# Reading a minibinder's interface with a streptococcal repeat protein

The starting design is a 73-residue minibinder that lies against a tetratricopeptide repeat protein from Streptococcus.

Target: MSSRFKAHYAAYIEEDYEKAITEIDRVISINPTIQYTRFVKFDISEKFGDIKNMKSIIQFFEESELRSKYHNNYIYMKSLLIKREDSVKEAKKYFKNNIKNYTEQAKERFINRLEK

Starting design: EEEEEEELEELLELFRRYRELIEAIRRQDELAQAYPGVDEEEIEEYKGFLRWFLRQYLEVAGLVRRRRRERRQ

This is the structural model for those sequences.
Amino acid sequence: MSSRFKAHYAAYIEEDYEKAITEIDRVISINPTIQYTRFVKFDISEKFGDIKNMKSIIQFFEESELRSKYHNNYIYMKSLLIKREDSVKEAKKYFKNNIKNYTEQAKERFINRLEK
Amino acid sequence: EEEEEEELEELLELFRRYRELIEAIRRQDELAQAYPGVDEEEIEEYKGFLRWFLRQYLEVAGLVRRRRRERRQ
Repeated sequence: MSSRFKAHYAAYIEEDYEKAITEIDRVISINPTIQYTRFVKFDISEKFGDIKNMKSIIQFFEESELRSKYHNNYIYMKSLLIKREDSVKEAKKYFKNNIKNYTEQAKERFINRLEK
Repeated sequence: EEEEEEELEELLELFRRYRELIEAIRRQDELAQAYPGVDEEEIEEYKGFLRWFLRQYLEVAGLVRRRRRERRQ
């Protein structure tokens, strides 16, 4: 049995990027239709500044019907990429202009995360 | 005494890492509201970790407050 918890543990507690990525890629290969595991991979890639992986994951959703199904996840991932390639200001602008159906409380939590 | 301070610093660093992990899990749970199908077993693992972390955090916070009072006196 594989668990995305092992990937999170490797990333956050062990601070071992290669181990974390290897584990999450294994989980994805076992259950490739569970998109939550790709969001975990994005989080790990973003934590370690792996922009190539961030872009690859964003492109996967953009080139499929999954973009609309997971619209808010897509917008948040793009916002994090914009933060790294442009600025926090542009990331917040993009997020606010594109996010849908979130409460003001939820929007504020994600905006605060972008400002970190 | 120097060893005790190093042990406290290592413990605080460990809790910083666990806090970041818990925050990452919470963020994923908020995002998961948009896509059902998250494995319930994995969710229970995360909840167990959160309960364990809260116990450790309260113990560390108590230790830090006590050491700060002792240094002031």

The binder's first helix runs from target I13 and E15, past Y12 and F39, to Y76 and F110. A loop passes target Y36 and Y70, and the second helix meets target R4 and F5. All structures and effects here come from a structural model, so they are plausible but untested predictions.

Each mutant is compared with the reference, the best design so far. Mutations are always in the binder.

## Along the two helices

Q: Q28, in the first helix, rests on target F39, and F49, in the second, on target F5. What does Q28W+F49N do?

A: It ranks better and becomes the reference. W28 reaches target F39, F42, Y76 and M77 and hydrogen-bonds to D43, while N49 has no lasting contact. The large ring probably fills an aromatic pocket, though both mutations arrive together.

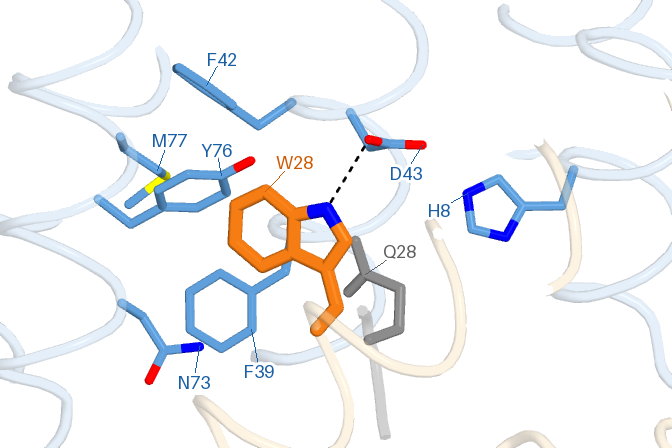
Q28W beside target F39, F42, D43 and Y76, with old side chains gray, new ones orange and target residues blue. Throughout, dashed lines are the polar contacts of just the one model drawn; some don't hold up in repeat predictions, and the text doesn't count them.

Q: A24, in the first helix, lies against target Y12. How does A24I fare?

A: It is predicted to bind worse. I24 still touches only Y12, and binder L21 loses target F5. The branched side chain may crowd a close fit.

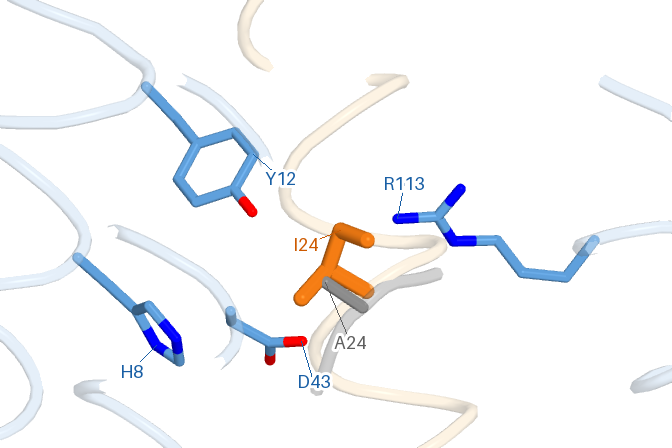
A24I near target H8 and Y12.

Q: E13 sits near target E15, a like charge. R17 forms a salt bridge with E15 and hydrogen-bonds to target I13's backbone. Loop residue P36 has no steady partner. What about E13F+R17E+P36A?

A: It ranks far worse, and the model cannot place it confidently. Reversing the charge beside E15 is a plausible cause.

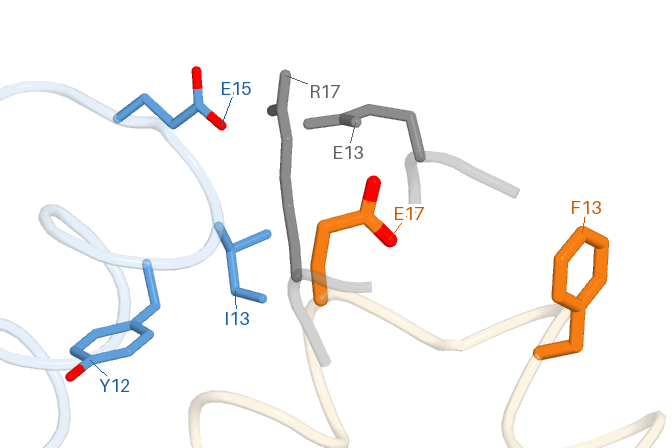
R17E and E13F near target Y12, I13 and E15.

Q: R17N+L31H+P36V changes R17 and P36 along with L31, a first-helix residue nestled among target N72, N73, Y76, Y102 and F110. What follows?

A: Predicted binding is far worse, with no reliable placement. Asparagine cannot form the salt bridge, and polar histidine may suit the aromatic patch poorly.

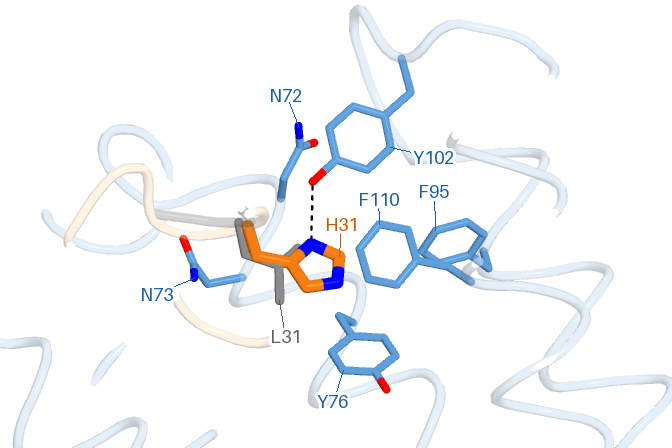
L31H among target N73, Y76, Y102 and F110.

Q: E23, in the first helix, pairs with target K116, and Y46, in the second, touches target F5. Does E23T+Y46K matter?

A: The ranking is essentially unchanged, and the reference stays. T23 loses the salt bridge and K46 lies against target Y36. Either the old contacts add little or gains offset the losses.

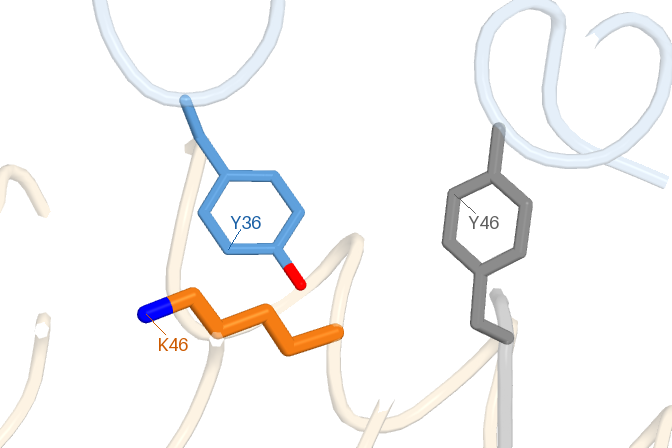
Y46K near target Y36, with the old binder superimposed.

Q: W28 sits among target F39, F42, D43, Y76 and M77. What does W28A do?

A: It is predicted to impair binding. A28 touches only target Y36. This single mutation supports the idea that the tryptophan drove the earlier gain.

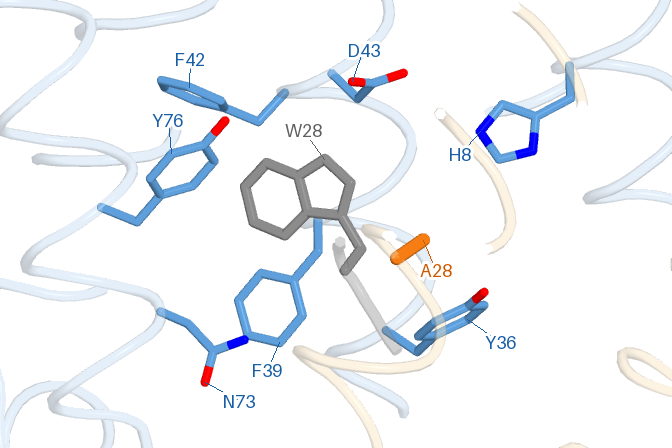
W28A amid target Y36, F39, F42, D43 and Y76.

## The loop and its flanking helices

Q: L21, in the first helix, touches target F5, H8, Y12 and I13, and Y46 touches F5. Loop residues Y35 and P36 now have no steady partners. How does L21Y+Y35F+P36L+Y46F rank?

A: Far worse, with its position on the target uncertain. Tyrosine may be too bulky for leucine's niche, but four simultaneous mutations obscure the cause.

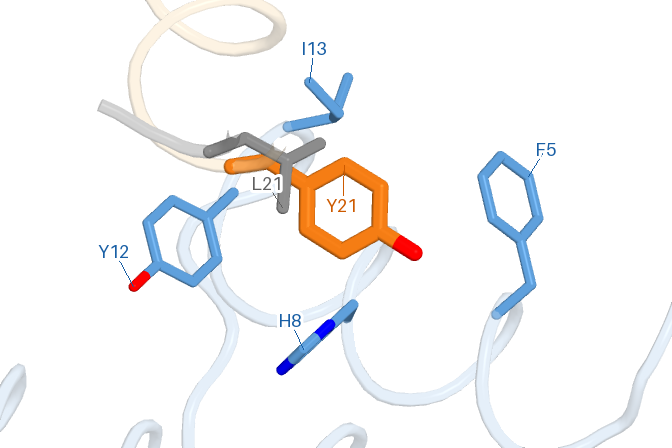
L21Y near target F5, H8, Y12 and I13.

Q: Y35 makes no persistent contact in the reference. What does Y35D do alone?

A: It is predicted to improve binding and becomes the reference. D35 hydrogen-bonds to target Y70 and the backbone of target Q35. A short hydrogen-bond acceptor seems well suited to this polar edge.

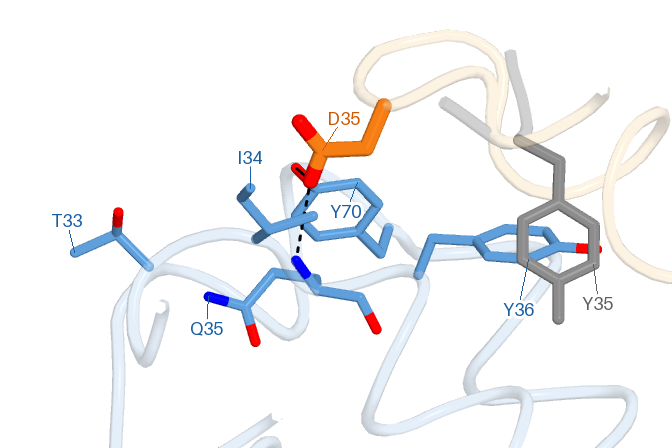
Y35D near target Q35, Y36 and Y70, with the old binder superimposed.

Q: R17 holds target E15 and I13, W28 fills the pocket around target F39, and Y46 now touches target Y9. What comes of R17F+W28N+Y46L?

A: The mutant ranks far worse and has no dependable docked position. Losing both the salt bridge and the large ring probably removes two anchors.

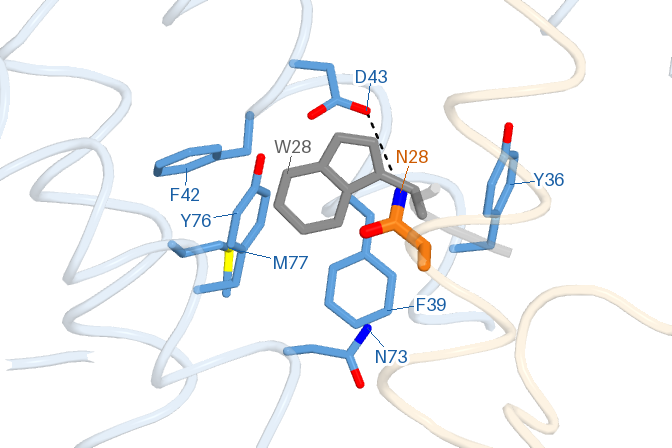
W28N amid target F39, F42, D43 and Y76.

Q: E13 and R17 face target E15, A34 ends the first helix against target Y70, and second-helix E42 meets target M1, S2 and F5. What about E13Y+R17L+A34P+E42R?

A: It is predicted to bind far worse, and no convincing complex emerges. Leucine cannot pair with E15, and proline may distort the helix end.

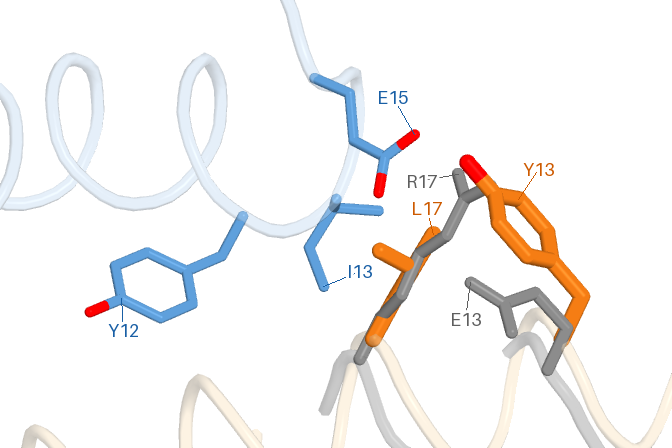
R17L and E13Y near target I13 and E15, with the mutant superimposed on the reference.

Q: First-helix I25 touches target F5 and Y36, W28 occupies its pocket, and Y46 touches target Y9. How does I25Q+W28F+Y46W compare?

A: It ranks worse. The binder shifts, Q25 hydrogen-bonds to target H8, and W46 meets target H8, Y36 and V40. F28 keeps F39 but loses F42, Y76, M77 and the hydrogen bond to D43, which may outweigh the new contacts.

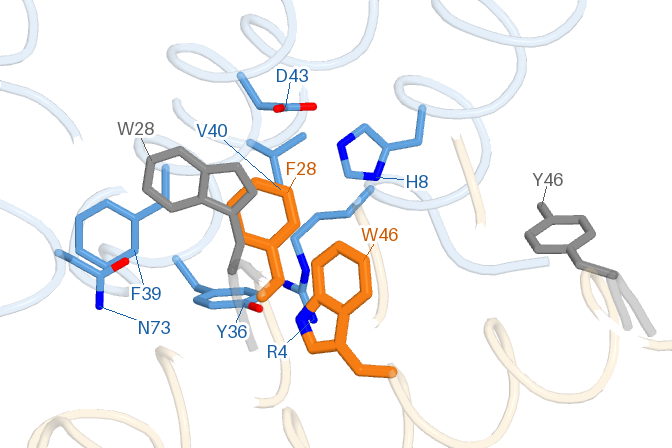
W28F and Y46W near target H8, Y36, F39, V40 and D43.

Q: R17 pairs with target E15, while neighboring Y18 hydrogen-bonds to target Y9 and touches I13. What does R17H+Y18V do?

A: Predicted binding is far worse. The binder moves, with H17 merely touching E15 and V18 keeping only I13. These shorter side chains probably cannot secure this end of the helix.

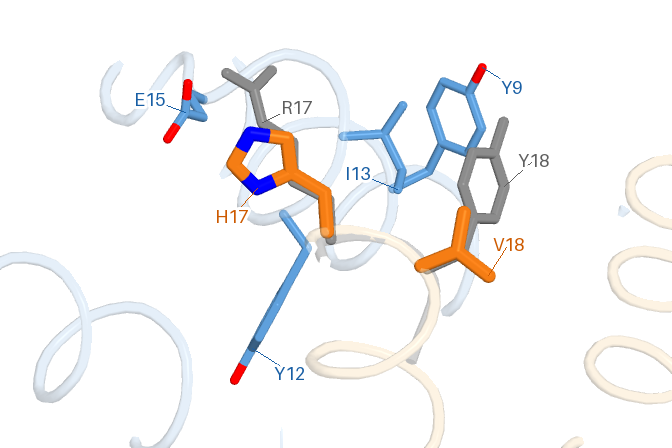
R17H and Y18V near target Y9, I13 and E15.

Q: Along the first helix, R17 pairs with target E15, E20 touches target Y12, and E30 pairs with target R109. D35 bonds to target Q35 and Y70. How does R17K+E20D+E30L+D35M fare?

A: It ranks worse. K17 keeps the salt bridge but loses the hydrogen bond to I13's backbone, and D20 still touches Y12. L30 and M35 offer only nonpolar contact, with target F110 and Y70 respectively. The lost polar bonds likely add up.

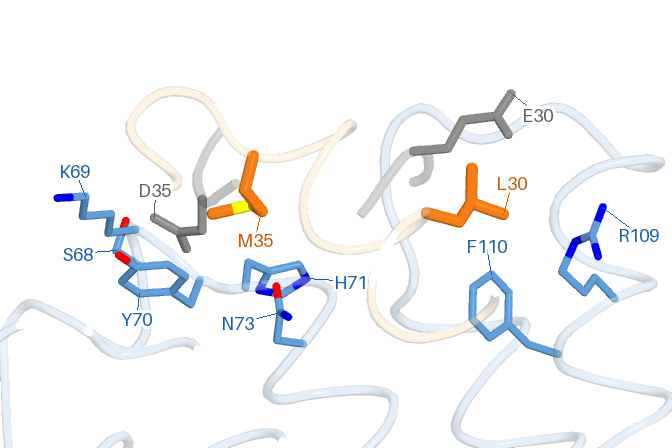
D35M and E30L near target Y70, R109 and F110, with the old binder superimposed.

Q: R17 binds target E15, L31 sits by target Y76 and F110, and the backbone of loop residue G37 bonds to target R4. What about R17I+L31D+G37P?

A: It ranks far worse, and the model finds no trustworthy arrangement. Besides the lost salt bridge, a charge among aromatic rings and a stiffened loop could each hurt.

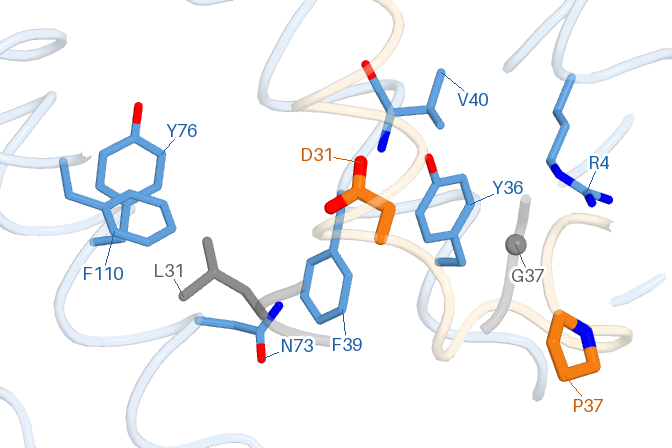
L31D and G37P near target R4, Y76 and F110, with the mutant superimposed on the reference.

## Across both faces of the site

Q: A34 touches target Y70. In the second helix, E45 has no steady partner and Y46 touches target Y9. What does A34S+E45Y+Y46W do?

A: It is predicted to bind far better and becomes the reference. The binder shifts, and S34 hydrogen-bonds to target N72 and Y102. Y45 bonds to target R4's backbone, and Y45 and W46 together cover target F5, H8, Y36 and V40. The rings likely bury a largely nonpolar patch. Y46W also appeared in a worse mutant, so it is no guarantee by itself.

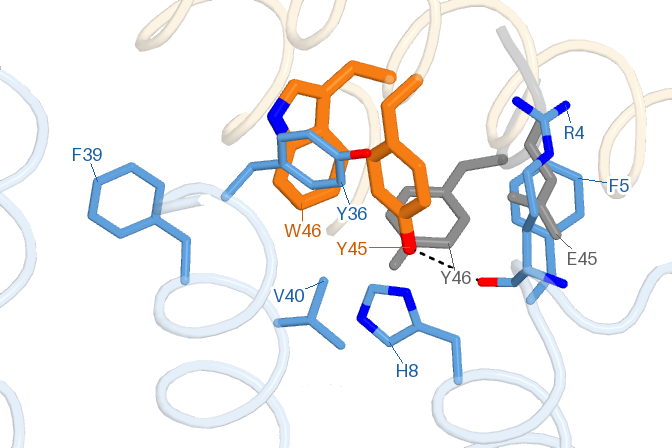
Y46W and E45Y near target R4, F5, H8, Y36 and V40, with the old binder superimposed.

Q: R17 still touches target Y12, bonds to I13's backbone and pairs with E15. What does R17A do alone?

A: It ranks far worse. A17 only grazes Y12 and I13, and binder R16 also loses its salt bridge to E15. This isolates the arginine's importance and may explain much of the earlier losses involving this position.

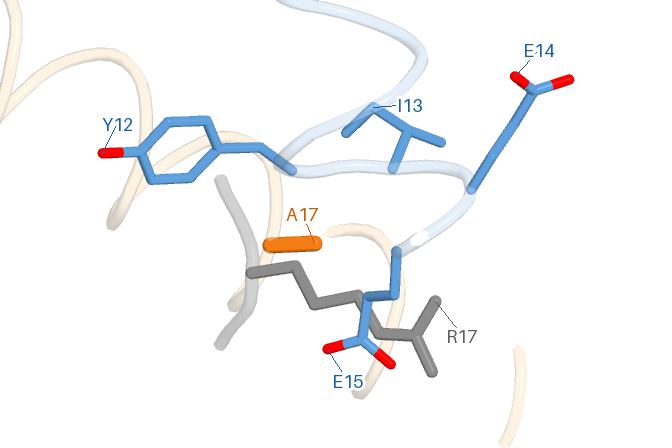
R17A near target Y12, I13 and E15.

Q: First-helix R27 bonds to target Y76 and touches F110 and the like-charged R113. In the second helix, E42 touches target Y36, N49 meets F5 and H8, and W52 meets M1 and F5. How does R27L+E42V+N49A+W52H rank?

A: Better, so it becomes the reference. L27 lies against target R109, F110 and R113, and V42 against Q35, Y36, F39 and Y70. A49 and H52 keep F5. Relieved repulsion and added nonpolar contact may both help, but neither is tested alone.

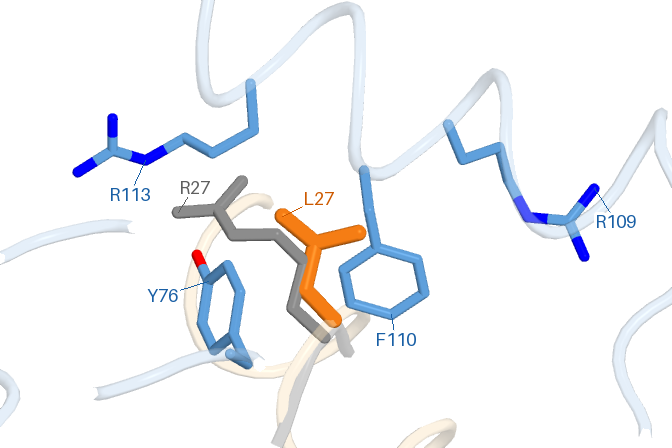
R27L near target Y76, R109, F110 and R113.

Q: E30 pairs with target R109, and L31 sits against target N72, N73, Y76 and F110. What does E30Q+L31K do?

A: It is predicted to impair binding greatly. Q30 keeps a hydrogen bond to R109 but no salt bridge, and K31 touches only target Y76 and Y102. Lysine probably suits this aromatic patch poorly, especially near the positive R109.

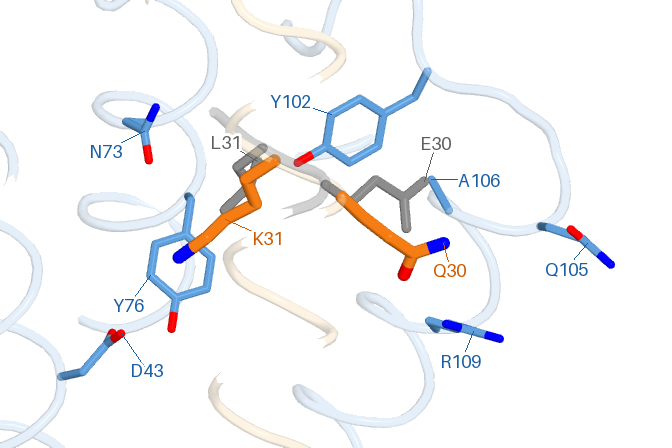
L31K and E30Q near target Y76, Y102 and R109.

## What this target wants

The best design is the reference produced by R27L+E42V+N49A+W52H. It ranks far better than the start, and its interface is predicted with confidence.

Final design: EEEEEEELEELLELFRRYRELIEAIRLWDELAQSDPGVDEEVIEYWKGALRHFLRQYLEVAGLVRRRRRERRQ

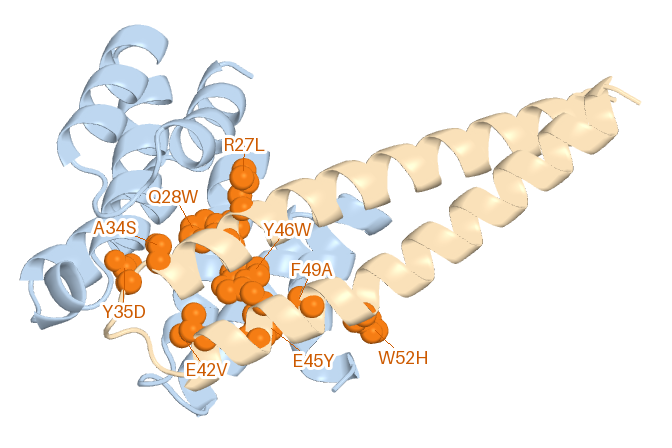
The whole final complex, with the target pale blue, the binder pale orange and side chains that differ from the start as orange spheres.

The predictions most clearly favor four binder residues, each tested by a single mutation. R17 supplies a long, positive side chain for target E15 and I13's backbone. W28 fills the pocket around target F39 and bonds to D43. D35 accepts hydrogen bonds from the target loop around Y70, and A24 stays small against target Y12.

Combined mutations give less certain support to aromatics at binder positions 45 and 46, serine at 34, and nonpolar side chains at 27 and 42. They also favor keeping L21, L31 and the acidic E30 opposite target R109.

The predictions argue against replacing R17, shrinking W28, adding bulk at 21 or 24, and putting polar or charged side chains at 31.